# Mutating a minibinder against a Deinococcus HigB family toxin

The target is a HigB family toxin from a Deinococcus type II toxin-antitoxin system.

Target sequence: MMTICHHVCMPMNVIAWKKLKTFADRYPDALEPLDHWYKLARKANYTSFADVKEDFGSADWVGGYIVFNIGGNKYRLIVFPNFEGKRLLVEAIFTHKEYDAWKP

Starting binder: VNPFKYLRRWQQRQSARDARRAFRAALEFVRSSARASGHDYSGYLREIQRVGRQIERVIRRGLRSRRGRAEFRRLAQRLMTIAMDFYQVIDNQ

All structures and binding outcomes here are computational predictions, with no laboratory measurement behind them.

## Round 1: histidine in place of Asn2, tyrosine in place of Asp85

The binder's Asn2, in a loop, grazes target Glu91, while Asp85 in helix 4 forms a salt bridge with target Arg87. What happens when they become histidine and tyrosine?

Result: Predicted affinity is much lower, and no reliable complex emerges. Losing the salt bridge is a plausible cause, though the two mutations cannot be judged separately.

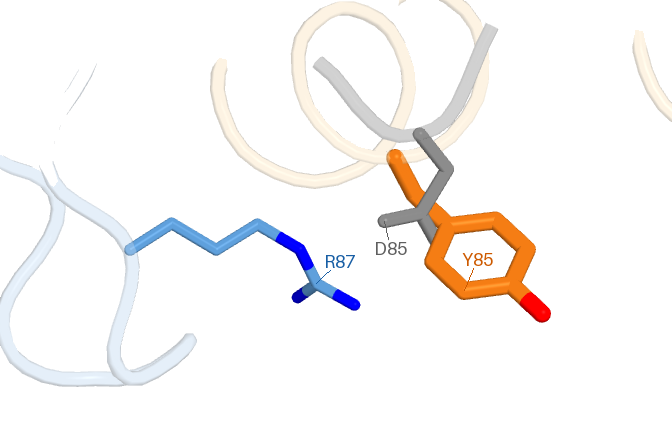
Tyrosine in place of Asp85 near target Arg87, with the old side chain gray, the new one orange and target residues blue. Only one of the repeated predictions is pictured each time, with dashes for its possible hydrogen bonds; a bond that most other predictions lack is treated as absent in the text.

## Round 2: glutamate in place of Asp85

Glutamate carries the same charge on a longer side chain. How does it compare with Asp85 opposite target Arg87?

Result: It underperforms badly in silico, again without a dependable binding pose. Charge alone is evidently insufficient, and the salt bridge may need aspartate's shorter reach.

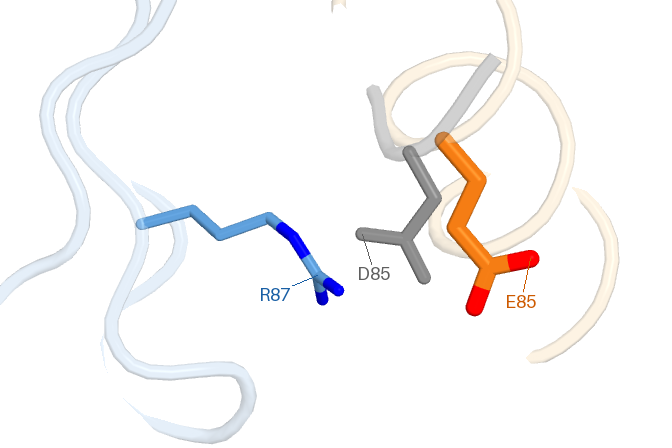
Glutamate in place of Asp85, with target Arg87.

## Round 3: leucine in place of Gln11, alanine in place of Val58

Gln11 in helix 1 only brushes target Phe80, and Val58 in helix 3 makes no lasting target contact. What do leucine and alanine do here?

Result: The pair is expected to enhance affinity, and both mutations enter the parent sequence, the best design so far. Contacts hardly change. Leucine may suit the nearby aromatic ring better than glutamine, but neither mutation is tested alone.

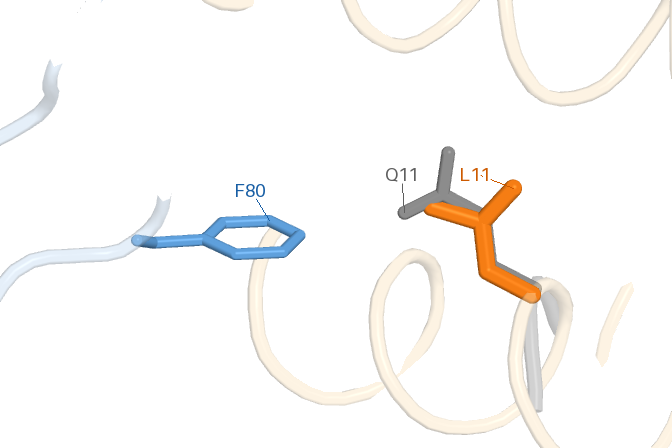
Leucine in place of Gln11, with target Phe80.

## Round 4: valine in place of Asp91

The backbone of Asp91, in binder helix 4, hydrogen-bonds to target Lys18. What is the effect of a branched, nonpolar valine?

Result: This mutation is expected to reduce affinity sharply, and the binder's placement becomes uncertain. A backbone bond does not explain a side-chain preference, but aspartate's charge may complement target Lys18 and Lys19.

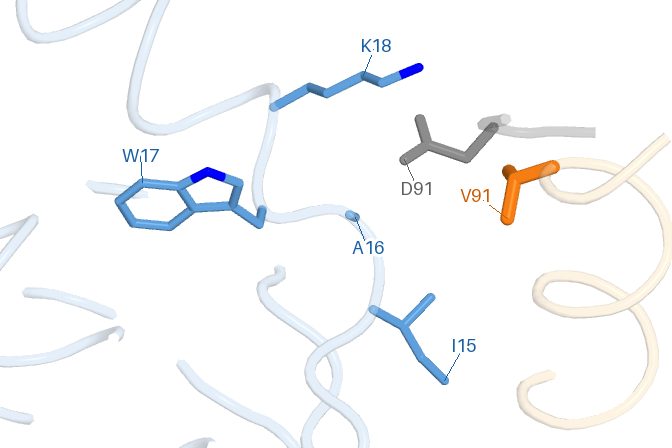
Valine in place of Asp91, with target Ile15, Ala16, Trp17 and Lys18.

## Round 5: isoleucine in place of Phe4, phenylalanine in place of Asp91

Phe4 in helix 1 rests against target Phe80 and Leu89, and Asp91 has its backbone bond to Lys18. How does the binder fare with isoleucine and phenylalanine, respectively?

Result: It falls far below the parent sequence in silico, with no trustworthy pose. Losing either the ring at position 4 or the charge at position 91 could be responsible.

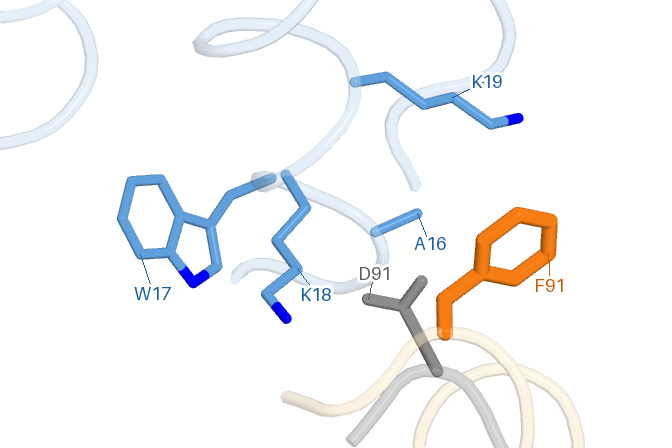
Phenylalanine in place of Asp91, with target Ala16, Trp17, Lys18 and Lys19.

## Round 6: methionine in place of Gln12, glycine in place of Arg17

Gln12 in helix 1 hydrogen-bonds to the backbone of target Gly63, whereas Arg17 in helix 2 has no persistent target contact. What follows from substituting methionine and glycine?

Result: Predicted affinity is essentially unchanged, and neither mutation is kept. Met12 lies against Gly63, so packing may compensate for the lost hydrogen bond. Gly17 makes no steady contact either.

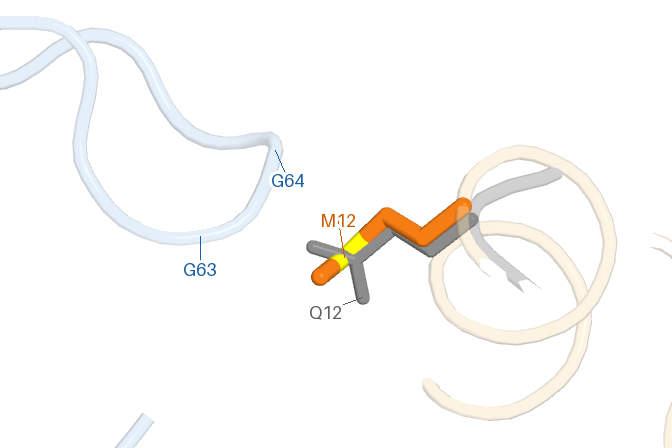
Methionine in place of Gln12, with target Gly63 and Gly64.

## Round 7: threonine in place of Met80

The binder's Met80, in helix 4, sits against the target's Phe80 and Asn82. What does a smaller, more polar threonine do?

Result: The variant outperforms the parent sequence in silico and replaces it. Thr80 still touches target Phe80, and the binder's Leu11 now packs against that ring too. The shorter side chain may let helices 1 and 4 close around it more snugly.

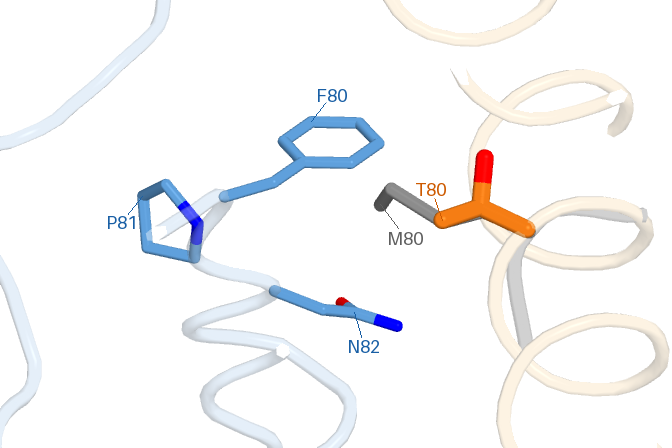
Threonine in place of binder Met80, with target Phe80, Pro81 and Asn82.

## Round 8: tyrosine in place of Leu7

Leu7 in helix 1 makes only glancing contact with target Phe80. How does an aromatic tyrosine compare?

Result: Predicted affinity drops steeply, even though Tyr7 packs against Phe80. That contact does not account for the loss; the bulkier side chain may crowd its neighbors or bury its hydroxyl unfavorably.

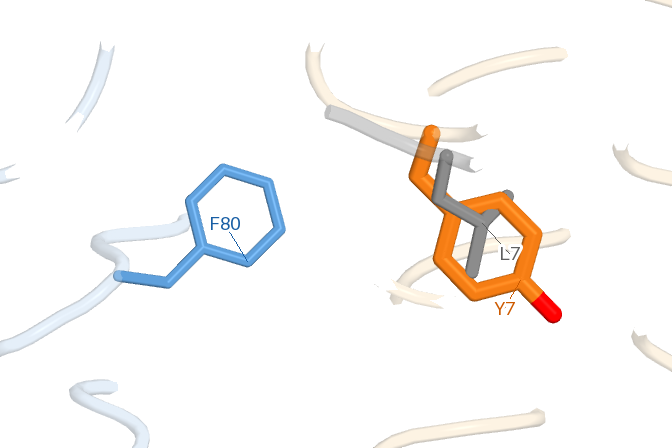
Tyrosine in place of Leu7, with target Phe80.

## Round 9: histidine in place of Phe4

Phe4 covers the hydrophobic side chains of target Phe80 and Leu89. What happens with histidine's smaller, polar ring?

Result: A large reduction in affinity is expected. His4 touches the same residues, suggesting that this patch needs a large nonpolar ring, which the isoleucine of round 5 also lacks.

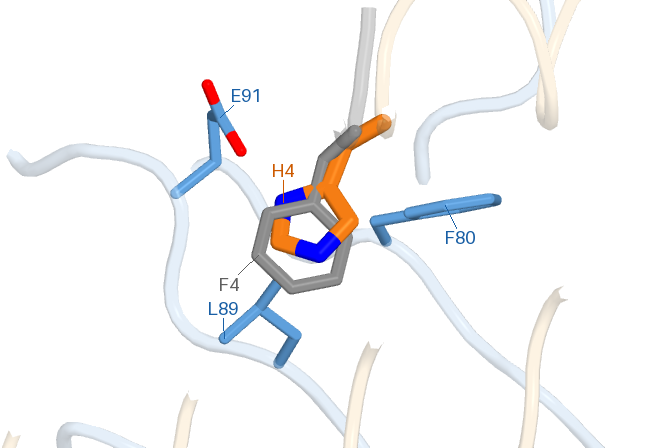
Histidine in place of Phe4, with target Phe80, Leu89 and Glu91.

## Round 10: glutamine in place of Phe4, leucine in place of Arg8

Phe4 contacts target Phe80 and Leu89. One helical turn away, Arg8 lies along target Gly64, Tyr65 and Phe80, hydrogen-bonding to Tyr65 and the Gly63 backbone. What do glutamine at 4 and leucine at 8 bring?

Result: The double mutant severely underperforms in silico and has no well-defined pose. It gives up both aromatic packing and arginine's hydrogen bonds, and either loss may matter.

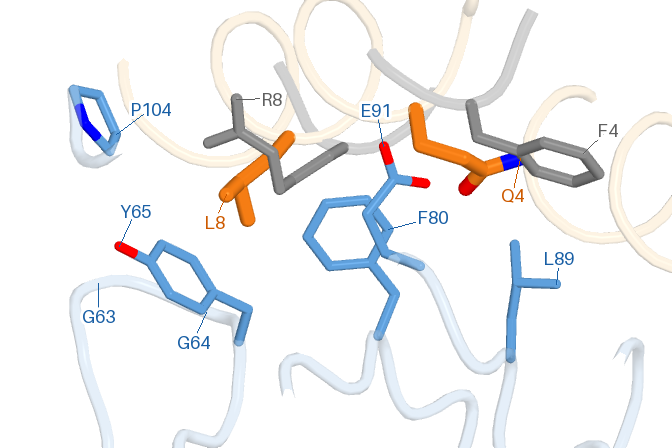
Leucine in place of Arg8 and glutamine in place of Phe4, with target Gly63, Gly64, Tyr65, Phe80, Leu89, Glu91 and Pro104.

## Round 11: serine in place of Thr81

Thr81 in helix 4 hydrogen-bonds to target Asn82 and leans on Arg87. What does removing its methyl group do?

Result: Predicted affinity holds about level, and threonine stays. Ser81 keeps these contacts and adds a hydrogen bond to Arg87, while the backbone of binder Gln77 gains one to Asn82. The hydroxyl shared by serine and threonine may be what counts.

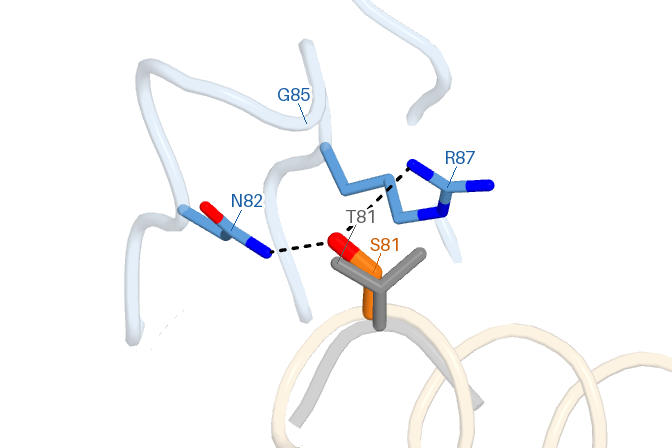
Serine in place of Thr81, with target Asn82, Gly85 and Arg87.

## Round 12: alanine in place of Asp91

Alanine is small and favors helices. How does it perform where Asp91 makes its backbone bond to target Lys18?

Result: Predicted affinity is far lower. Ala91 scarcely reaches Lys18, and the bond is gone. Since valine also fares poorly, as does the phenylalanine-containing variant, the missing carboxylate is a likelier explanation than size.

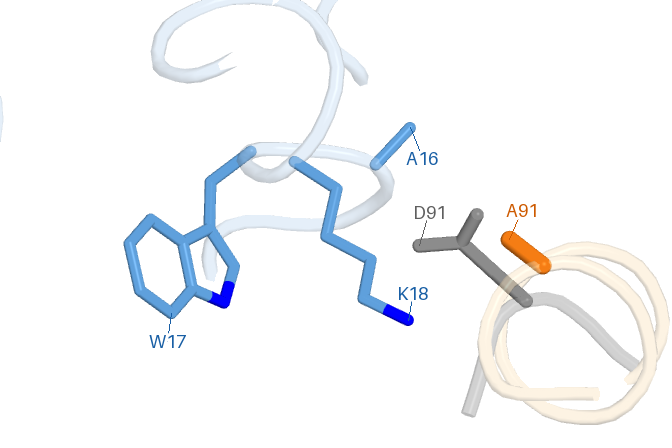
Alanine in place of Asp91, with target Ala16, Trp17 and Lys18.

## Round 13: glutamine in place of Tyr87

The binder's Tyr87, in helix 4, lies against target Ala16 and Leu89. What changes with glutamine?

Result: The two perform comparably in silico, and the parent sequence keeps tyrosine. Gln87 packs against target Ile15 instead, so this position seems able to trade one contact for another.

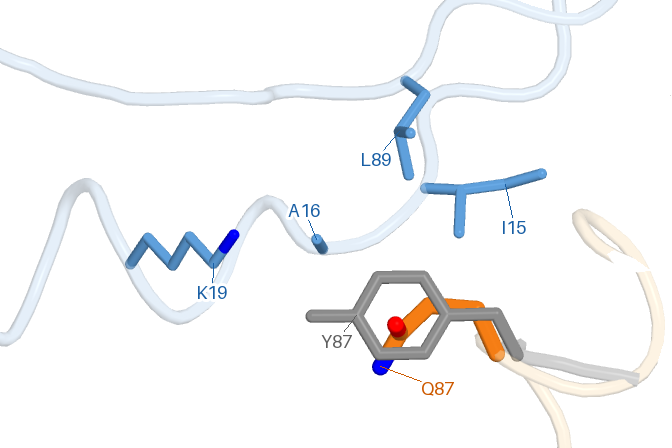
Glutamine in place of Tyr87, with target Ile15, Ala16, Lys19 and Leu89.

## Round 14: tryptophan in place of Arg8

Arg8 both packs against and hydrogen-bonds to the target stretch from Gly63 to Tyr65, and also touches Phe80. How does tryptophan fare there?

Result: It is expected to reduce affinity greatly. Trp8 touches only Gly63 and Gly64, without hydrogen bonds. Binder Asp91 gains contact with Ala16, but Leu11 loses Phe80, Gln12 loses its Gly63 bond and Met84 loses Leu89. The rigid ring probably shifts the interface as well as removing arginine's bonds.

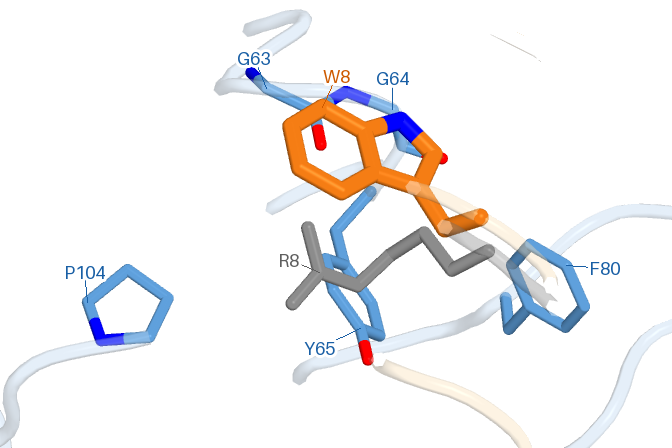
Tryptophan in place of Arg8, with target Gly63, Gly64, Tyr65, Phe80 and Pro104.

## Round 15: isoleucine in place of Met84

Met84 in helix 4 nestles among target Ile15, Phe80, Asn82, Arg87 and Leu89. What is the effect of isoleucine, also hydrophobic but branched?

Result: The mutant underperforms by a wide margin in silico. Ile84 misses Phe80 and Asn82, and binder Arg8 and Gln12 both lose their bonds to the Gly63 backbone. Methionine's length and flexibility may be needed to seat the binder properly.

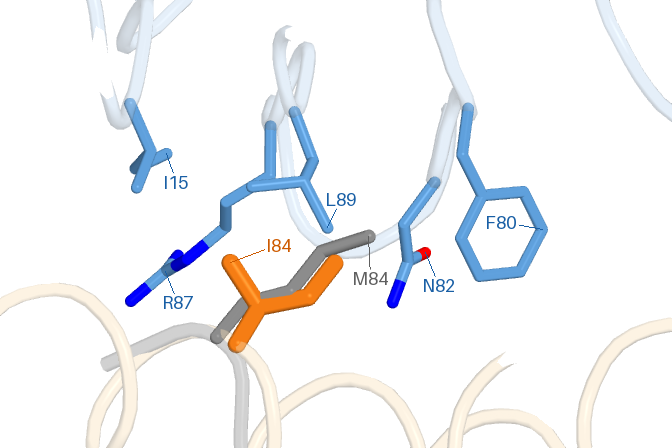
Isoleucine in place of Met84, with target Ile15, Phe80, Asn82, Arg87 and Leu89.

## Round 16: phenylalanine in place of Arg8

Arg8 bonds to target Gly63 and Tyr65 while packing against Gly64, Tyr65 and Phe80. How does a ring smaller than tryptophan's compare?

Result: Here too, predicted affinity is much lower. Phe8 packs against all of these residues but forms no hydrogen bonds. Together with the leucine and tryptophan variants, this suggests that packing cannot replace arginine's charged, hydrogen-bonding tip.

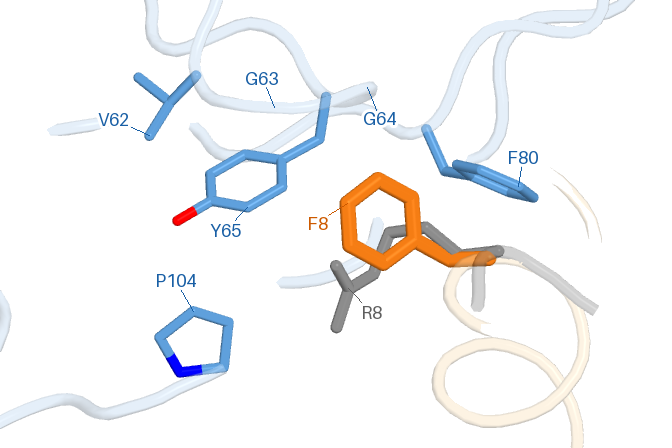
Phenylalanine in place of Arg8, with target Val62, Gly63, Gly64, Tyr65, Phe80 and Pro104.

## Round 17: asparagine in place of Gln77

Gln77 in helix 4 only skims target Asn82 and Glu84. What does shortening it to asparagine do?

Result: Predicted affinity is higher, and Asn77 joins the parent sequence. It packs against and hydrogen-bonds to Glu84, while its backbone bonds to Asn82. The shorter amide side chain probably matches the distance to this polar patch better.

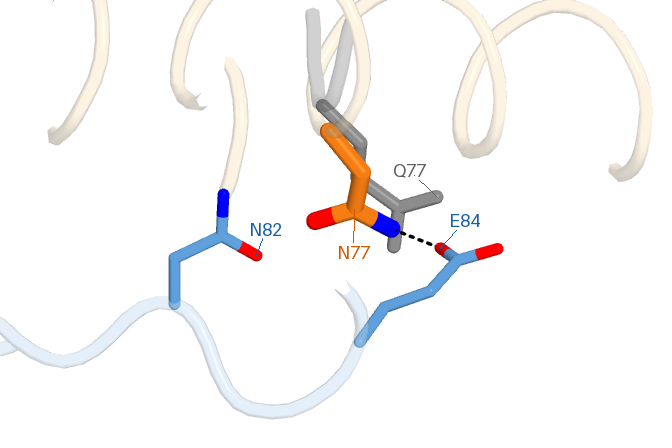
Asparagine in place of Gln77, with target Asn82 and Glu84.

## Round 18: tyrosine in place of Arg8, lysine in place of Met84

Arg8 bonds to target Gly63 and Tyr65, and Met84 sits among Ile15, Phe80, Asn82, Arg87 and Leu89. What happens with tyrosine at 8 and lysine at 84?

Result: The pair is expected to reduce affinity drastically, and no credible pose is found. Tyrosine lacks arginine's charged tip, while lysine brings positive charge to a largely hydrophobic site beside target Arg87. Either could cause the loss.

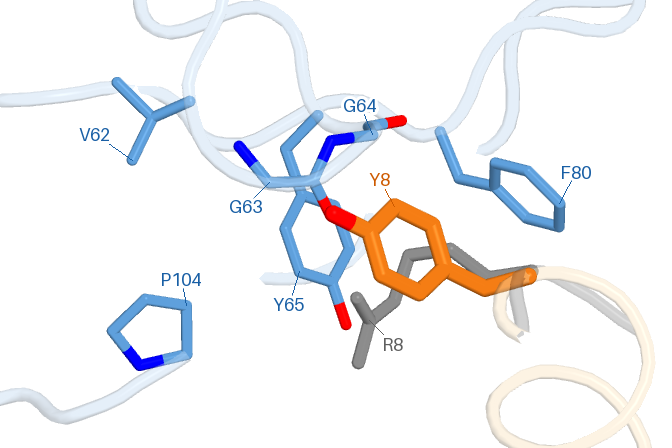
Tyrosine in place of Arg8, overlaid on the parent sequence's pose, with target Val62, Gly63, Gly64, Tyr65, Phe80 and Pro104.

## The final design

The best design comes from round 17 and carries Leu11, Ala58, Asn77 and Thr80. It far outperforms the starting binder in silico, and its interface is predicted with confidence.

Final binder: VNPFKYLRRWLQRQSARDARRAFRAALEFVRSSARASGHDYSGYLREIQRVGRQIERAIRRGLRSRRGRAEFRRLANRLTTIAMDFYQVIDNQ

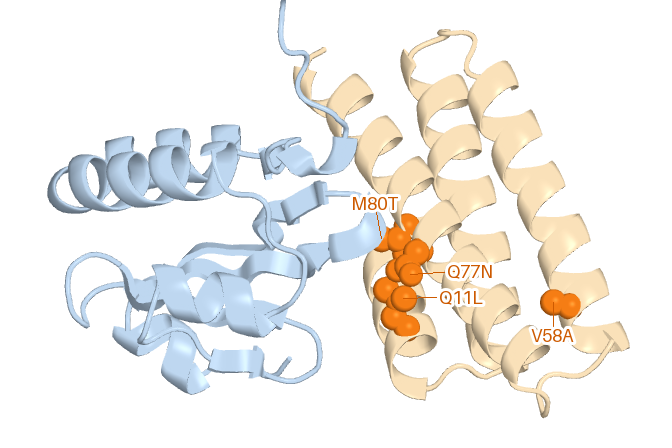
The final complex, with the target pale blue, the binder pale orange and side chains that differ from the start as orange spheres.

## What this target wants from a binder

The predictions favor helices 1 and 4 meeting over the target's hydrophobic patch of Ile15, Phe80 and Leu89. On the binder, that means a large nonpolar ring at Phe4, a long, flexible Met84, a modestly sized Leu7 and a compact Thr80. Leu11 also packs here, though its benefit is not separated from that of Ala58.

Around this patch, the predictions favor specific polar side chains: Arg8 for target Gly63 and Tyr65, Asp85 for Arg87, Asp91 near Lys18, and Asn77 for Asn82 and Glu84. Binder position 81 accepts either small hydroxyl side chain, and positions 12 and 87 appear to allow some variation.

They argue against aromatic replacements for Arg8, tyrosine at 7, histidine at 4 and nonpolar residues at 91. Even conservative mutations call for caution, since glutamate at 85 and isoleucine at 84 each lower predicted affinity sharply.